# Shaping a minibinder for a cyclin-dependent kinase regulatory subunit

A histidine sits in a surface loop of the target, a cyclin-dependent kinase regulatory subunit, followed in sequence by a lysine, a proline and a glutamate. The binding site takes in this loop, neighbouring strands, some acidic loop residues and the target's N-terminus.

Target sequence: MVHYPDEPVYSDKYEDDCFEYRHVLLTKLMTQEVKSLLQKRPKELLYESDWRNLGVQQSRGWQHYLLHKPEPHVLLFRRPLGTDPQTGKPPKHWKPPSDGRASVPVTAER

Starting binder sequence: QSKEEIAKELIEEFEFEMEELLEEIGGIDEKTFAREMRVYAFLVDHRLKGFDEEFKEEVKEKLKERIKKFFKQ

The two are predicted to dock like this:
């Protein structure tokens, strides 16, 4: 049974050698809206405008990169390590990893 | 319901969810495992809101041990 918070809950950031990550727990109403937005999307991923319109409040450059189906109220975000939080731009020399982590389509432009 | 029963049920729930995820994606590497463990550690903190930190940490470590078996390295 999913245990929804009364307001969004934001995790601390964590990182690997290429990305920094964060996840956000959604309220029940936000989760229902996500399900509606993702209905029939081939990628099942939110654009930045989608999750900002939902009420997720975070700096720029975060990308919803994976729908976590077992716990659908959890949004998984990442951005290139060292991304400028005000512009959302990655460092000039950042390269996507070669080990498959970069295979998720990027939807952050919206 | 005792703390021990709460922990057991939560660990079994998350272990089952992780097993289903692994079957759906066809396997997992160490980095994916680490990411999933961070997600579930965060969920443990949320589900056990109001319990002390030592208990929450114990549950997270037990969960990590339980699902580590799926990723034979």
């Amino acid at each position: 049974m999913v245990h929804y918070p009364d307001e969004p809950v934001y995790s601390d950031k964590y990182e690997d050698d290429c990305f920094e990550y964060r996840h956000v727990l959604l309220t029940k109403l936000m989760t229902q809206e996500v399900k509606s937005l993702l209905q029939k999307r081939p990628k099942e991923l939110l654009y930045e405008s989608d999750w900002r319109n939902l009420g997720v409040q975070q700096s720029r450059g975060w990308q919803h990169y994976l729908l976590h189906k077992p716990e659908p109220h959890v949004l998984l975000f990442r951005r290139p390590l060292g991304t400028d939080p005000q512009t959302g731009k990655p460092p000039k020399h950042w390269k996507p990893p070669s080990d498959g982590r970069a295979s998720v389509p990027v939807t952050a432009e919206r | 319901q005792s703390k021990e029963e709460i922990a057991k049920e939560l660990i079994e729930e998350f272990e089952f969810e992780m097993e289903e995820l692994l079957e759906e994606i066809g396997g997992i590497d160490e980095k994916t495992f680490a990411r999933e463990m961070r997600v579930y550690a965060f969920l443990v903190d949320h589900r056990l809101k109001g319990f002390d930190e030592e208990f929450k940490e114990e549950v997270k470590e037990k969960l990590k041990e339980r699902i580590k078996k799926f990723f034979k390295q």

The 73-residue binder meets the site with its first two helices. Each mutant is made from the working design, the best so far, and compared with it. Every structure and verdict here comes from prediction, not from measurement.

## Around the target's Tyr14 and His68 loop

What does p.Arg38Val do in the binder's helix 2? It is predicted to weaken binding. Arg38 rests against the target's Tyr14, which a short, branched valine may not reach. The mutant cannot be placed reliably on the target, so this inference rests on the starting structure alone.

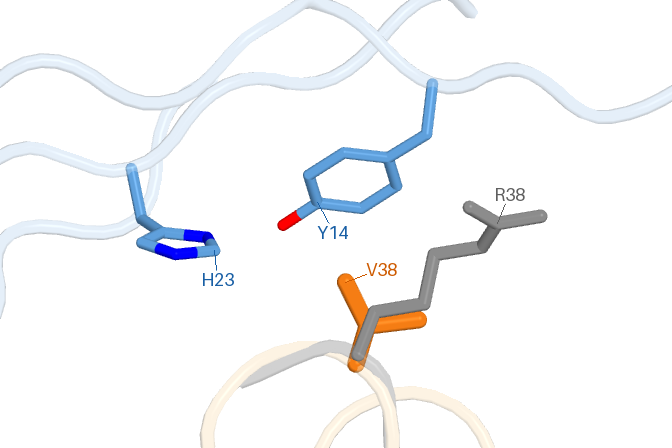
Swap p.Arg38Val, with the old side chain gray, the new one orange, and target Tyr14 and His23 blue. In every panel, a dashed line is a polar contact in that particular model; some don't hold up in repeat predictions, and the text doesn't count them.

What if p.Glu36Lys and p.Arg38Met come together in that helix? Predicted affinity falls sharply. The swaps replace a hydrogen-bond partner of target His68 and the arginine lying against target Tyr14. No dependable complex emerges, and this pair alone cannot show how the blame divides.

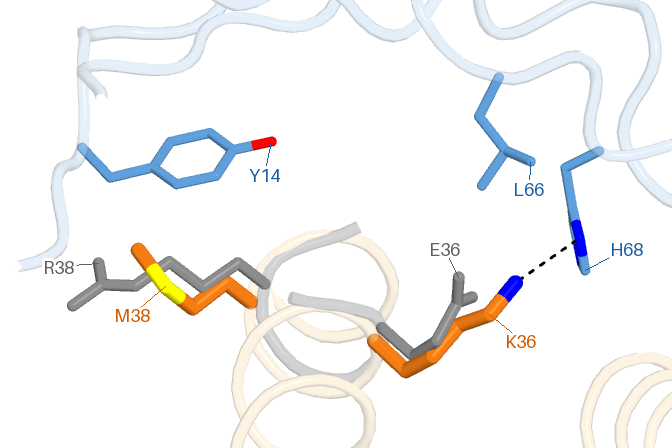
Swaps p.Glu36Lys and p.Arg38Met with target Tyr14, Leu66 and His68.

How does p.Glu24Asp fare in helix 1? It scores below the working design. Glu24 forms a salt bridge with target Lys69. Aspartate keeps the charge but is a carbon shorter, so reach may be the problem, though its placement is uncertain.

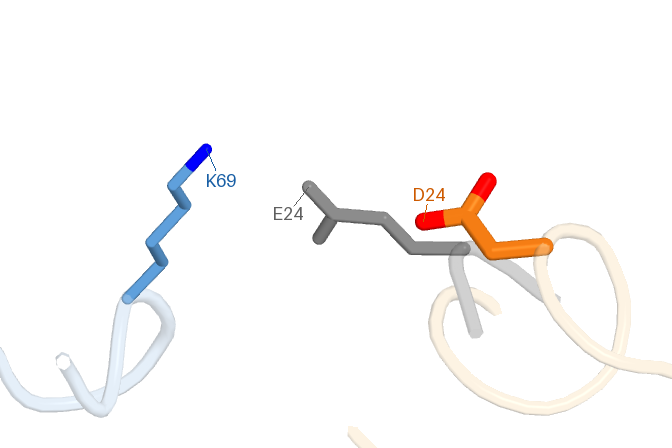
Swap p.Glu24Asp, overlaid on the earlier pose, with target Lys69.

What follows from p.Glu13Gly, earlier in helix 1? It is expected to reduce affinity. Glu13 lies near the like-charged target Glu71, yet removing its side chain leaves no convincing bound structure. Glycine's flexibility may cost the helix more than any relief from repulsion repays.

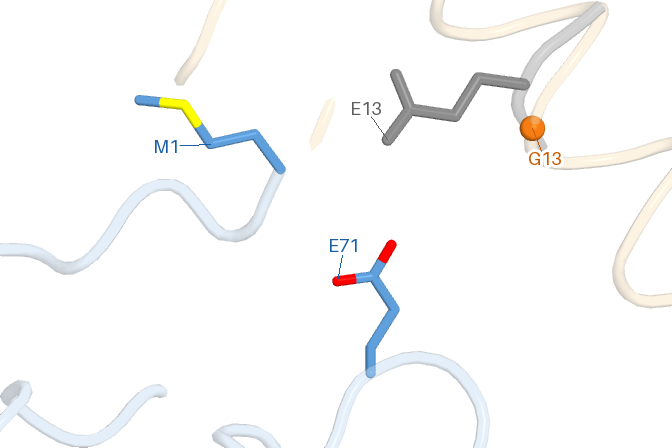
Swap p.Glu13Gly, overlaid on the earlier pose, with target Met1 and Glu71.

## The strand surface and its flanks

What is the effect of p.Phe42Leu in helix 2? It is predicted to weaken binding greatly. The phenylalanine ring spreads across target Val9, Tyr10 and Ser11 and the strand residues His23 and Leu25. Leucine's contacts are unresolved, but although hydrophobic, it probably cannot cover this patch as a broad, flat ring does.

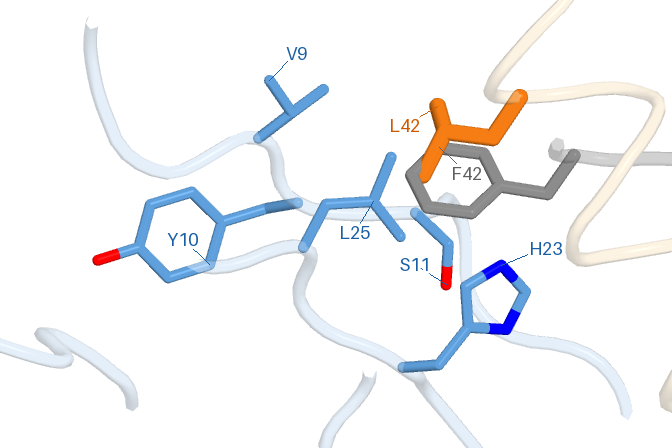
Swap p.Phe42Leu with target Val9, Tyr10, Ser11, His23 and Leu25.

What about p.Lys31Gln with p.Arg47Lys, at opposite ends of helix 2? Together they are predicted to be harmful. Lys31 makes salt bridges with target Asp17 and Asp99, while Arg47 touches and hydrogen-bonds to target His3. Glutamine gives up the charge and lysine the guanidinium group. Without a trustworthy structure, either loss could be responsible.

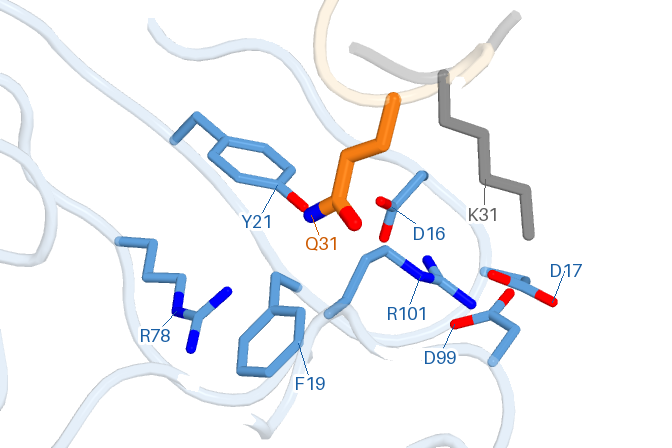
Swap p.Lys31Gln, overlaid on the earlier pose, with target Asp17, Asp99 and Arg101.

How does the binder take p.Glu13Val? Predicted affinity falls. Like glycine, valine removes the negative charge near target Glu71 and leaves the binding mode uncertain. Both suit helices less well than glutamate, and both lack its long polar side chain, which may explain the shared result.

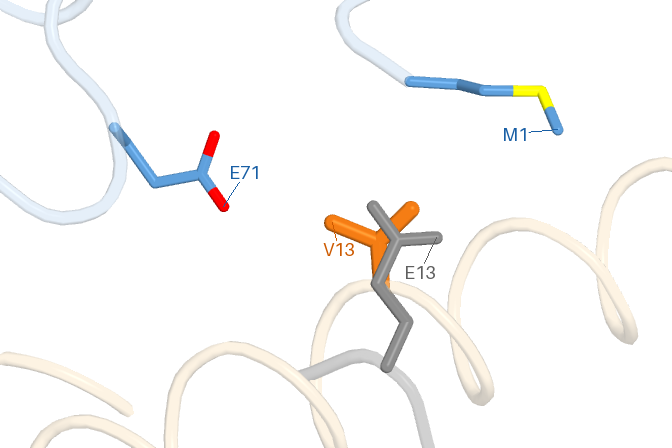
Swap p.Glu13Val with target Met1 and Glu71.

Where does p.Phe42Asn land? It scores far below the working design. No reliable complex is predicted, but a small polar amide seems a poor substitute for a ring lying against the target's Val9 and Leu25.

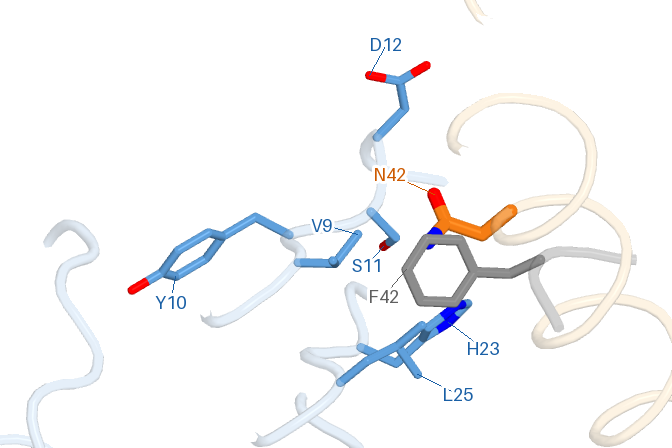
Swap p.Phe42Asn with target residues including Val9, His23 and Leu25.

## Along the His68 loop and toward the N-terminus

What does p.Glu17Tyr bring to helix 1? It is expected to reduce affinity. Glu17 lies against target Pro70 and Glu71, despite sharing the latter's charge. Tyrosine removes that repulsion, but its stiff ring may fit badly here. The modelled complex is too uncertain to tell.

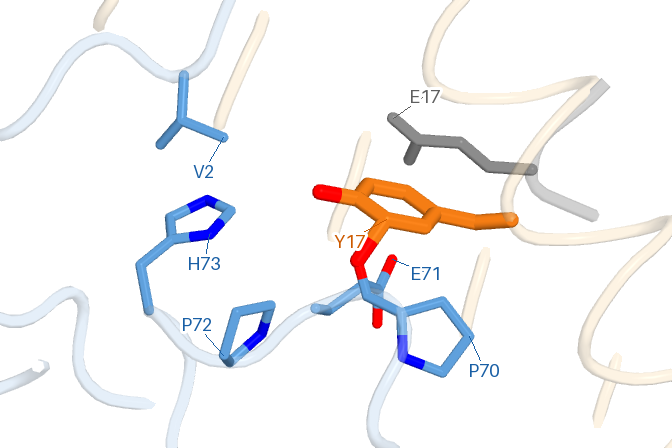
Swap p.Glu17Tyr with target Pro70, Glu71 and their neighbours.

What does p.Glu36Lys do alone? Predicted affinity drops steeply, with no settled arrangement of the two chains. Glutamate can accept a hydrogen bond from target His68, whereas lysine can only donate and reverses the charge. This swap could therefore account for the earlier loss alongside p.Arg38Met, though that does not clear the methionine.

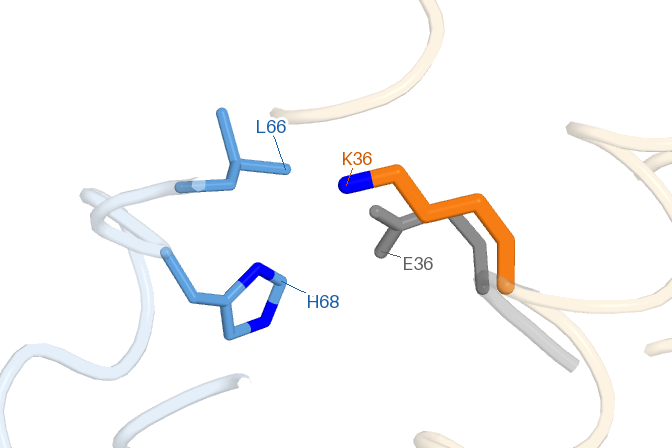
Swap p.Glu36Lys with target Leu66 and His68.

What happens when p.Glu24Asp is joined by p.His46Tyr in helix 2? The pair is predicted to weaken binding. His46 hydrogen-bonds to the backbone of target His3 and nestles against target Pro5 and Leu25, where tyrosine may be too long. However, the mutant's placement is doubtful, and shortening the partner of target Lys69 is already unfavorable alone, so tyrosine's own effect is unclear.

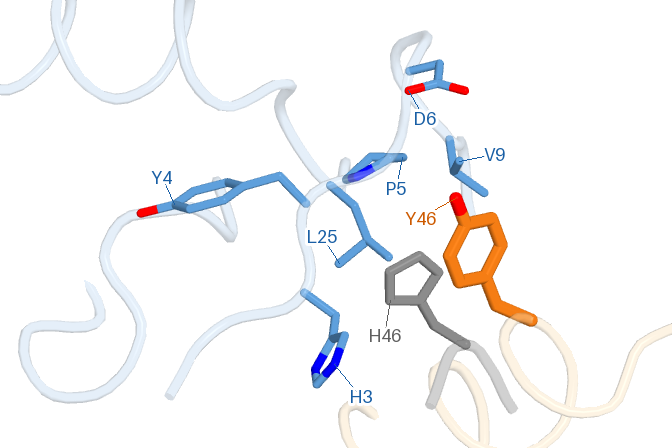
Swap p.His46Tyr with target residues including His3, Pro5 and Leu25.

How does p.Glu17Leu compare? It is predicted to be harmless, with no clear gain. Leucine keeps the contact with target Pro70 and trades target Glu71 for His68. Elsewhere, binder Tyr40 leaves target His68 and binder Arg47 loses its hydrogen bond to target His3, perhaps offsetting the relief from repulsion. The starting sequence remains the working design.

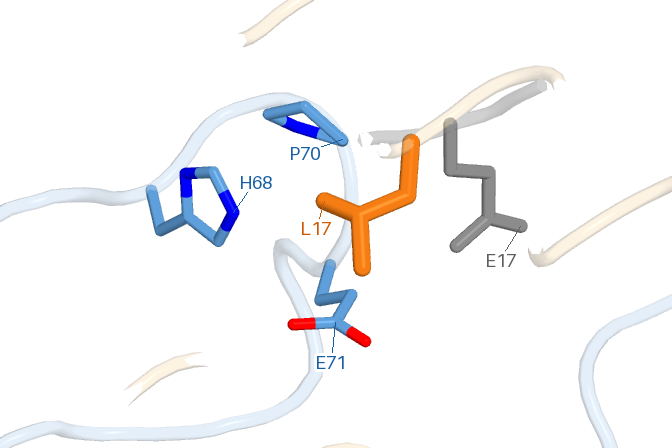
Swap p.Glu17Leu with target His68, Pro70 and Glu71.

And p.Glu36Gln? Predicted affinity rises, and this mutant becomes the working design. The local contacts do not explain why: glutamine loses the hydrogen bond to target His68 and only grazes target Tyr65. The benefit may lie elsewhere, as binder Leu21 meets target His68, and binder Arg35 moves from target Tyr65 to Tyr14 and forms a salt bridge with target Asp16.

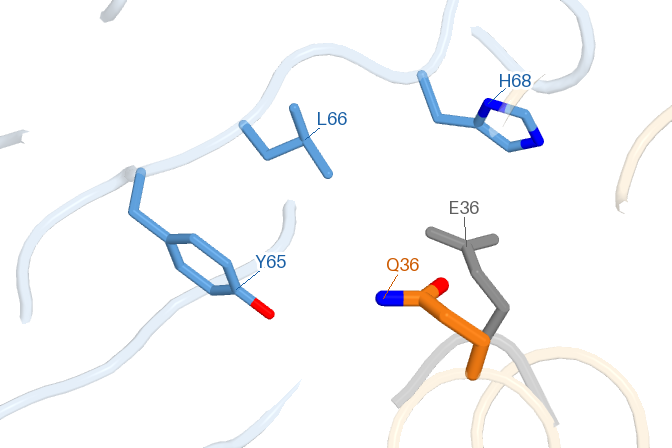
Swap p.Glu36Gln with target Tyr65, Leu66 and His68.

With Gln36 in place, what does p.Glu17Lys do? It is predicted to strengthen binding and is carried forward. Lysine still lies along target Pro70 and Glu71, but a salt bridge replaces the repulsion, and binder Tyr40 now touches that glutamate too. Complementary charge plausibly supplies what leucine and tyrosine lack.

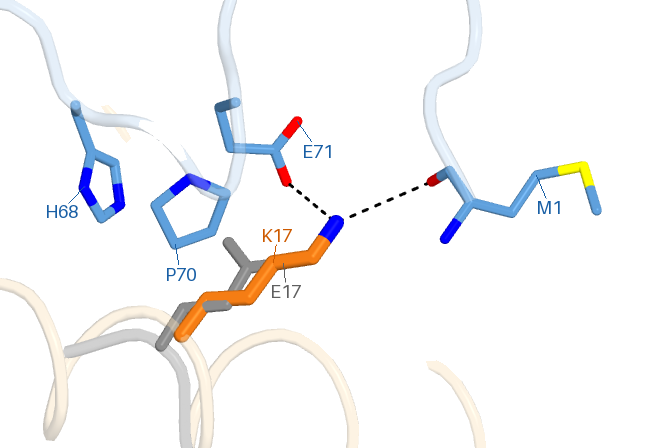
Swap p.Glu17Lys with target Met1, His68, Pro70 and Glu71.

What comes of p.Leu21Trp in helix 1 with p.Arg47Tyr in helix 2? The pair is expected to enhance affinity, and both join the working design. Tryptophan extends leucine's contact with target His68 to Pro70. Tyrosine stays against target His3, hydrogen-bonds to its backbone and also reaches target Val2. Binder Glu13, Gln36 and Tyr40 gain hydrogen bonds to the target's Met1 backbone, His68 and Glu71, respectively. The rings may seat the binder more snugly, but neither can take the credit alone.

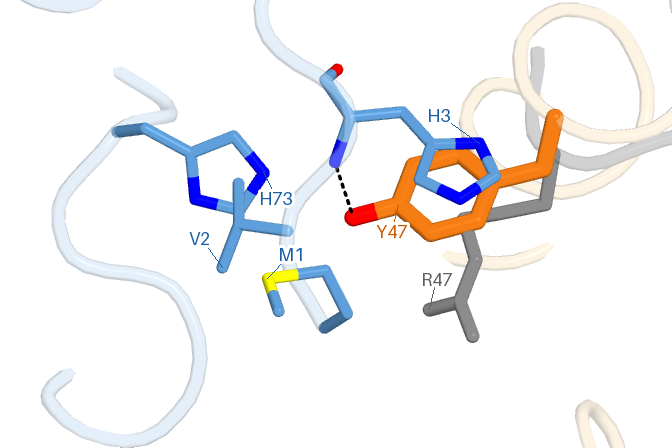
Swap p.Arg47Tyr with target Met1, Val2, His3 and His73.

What does p.Glu13Gln change? Predicted affinity holds about level, and the swap is not kept. Glutamine preserves the hydrogen bond to the backbone of target Met1, which suggests that length and polarity now matter more here than charge.

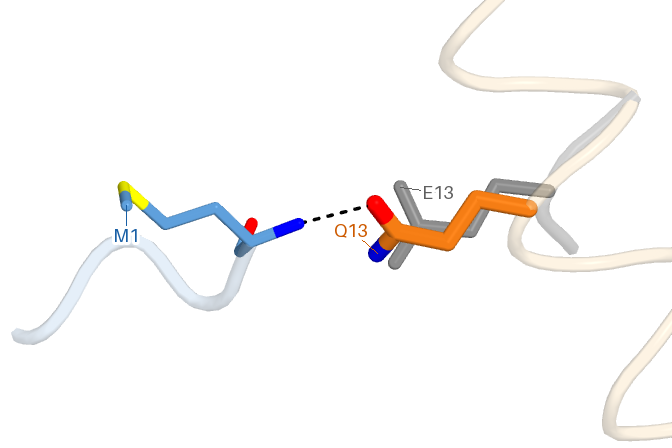
Swap p.Glu13Gln with target Met1.

## The strand surface and the acidic loops

How do p.Arg38Phe and p.Phe42Tyr fare together? They score far below the working design. Phe38 keeps arginine's contact with target Tyr14, while Tyr42 holds target Ser11, His23 and Leu25 but loses Val9 and Tyr10. Binder His46 also lets go of target His3. The added hydroxyl may displace the ring, although losing the arginine could contribute as well.

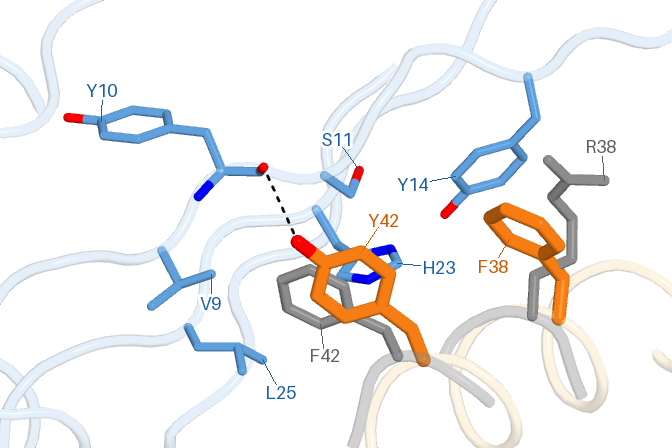
Swaps p.Arg38Phe and p.Phe42Tyr with target Val9, Tyr10, Ser11, Tyr14, His23 and Leu25.

What is the result of p.Lys17Leu with p.Lys31Met? The combination is predicted to be harmful. Leu17 still touches target Pro70 and Met31 rests on target Arg101, but the salt bridges to target Glu71 and Asp17 disappear. Nonpolar contact apparently does not make up for them.

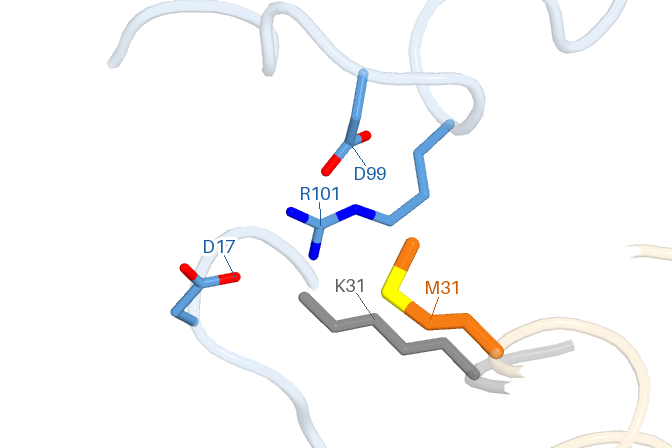
Swap p.Lys31Met with target Asp17, Asp99 and Arg101.

And p.Lys17Leu by itself? It is predicted to weaken binding, so the lysine stays. Leucine only brushes target Pro70 and Glu71 and cannot form the salt bridge. Binder Lys31 also loses target Asp17, and binder Arg35 leaves target Tyr14. The result supports a preference for positive charge at position 17.

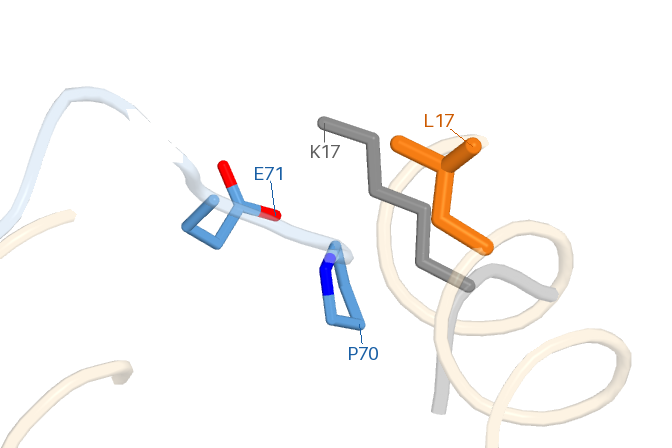
Swap p.Lys17Leu with target Pro70 and Glu71.

## The whole interface

The best design carries p.Glu17Lys, p.Leu21Trp, p.Glu36Gln and p.Arg47Tyr. It scores far above the start, and its interface is predicted with confidence.

Final binder sequence: QSKEEIAKELIEEFEFKMEEWLEEIGGIDEKTFARQMRVYAFLVDHYLKGFDEEFKEEVKEKLKERIKKFFKQ

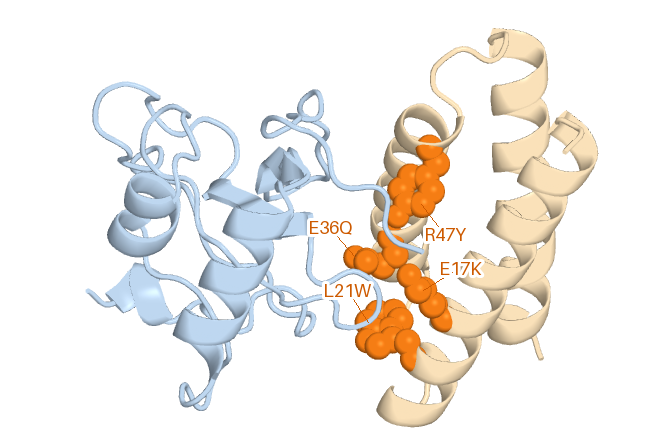
The final complex, with the target pale blue, the binder pale orange, and side chains that differ from the start as orange spheres.

On the strand surface, the predictions favor phenylalanine at binder position 42, spanning target His23, Leu25 and the loop from Val9 to Ser11. Along the target's His68 loop, they favor a binder with Lys17 opposite the loop's glutamate and neutral Gln36 beside its histidine. Binder Trp21 and Tyr47 are favored as a pair, one covering target His68 and Pro70, the other target Val2 and His3.

Around these, the best binder retains Arg38 on target Tyr14, His46 at the target's N-terminus, and Lys31 and Arg35 facing target Asp17 and Asp16. Its position 13 accepts either glutamate or glutamine.

The predictions argue most strongly against leucine or asparagine at binder position 42, lysine at 36, and Phe38 combined with Tyr42. They also disfavor glycine or valine at 13, tyrosine at 17, aspartate at 24 and valine at 38. Overall, this target appears to want side chains with enough reach, rings that fit their particular patch, and positive charge placed where an acidic partner can meet it.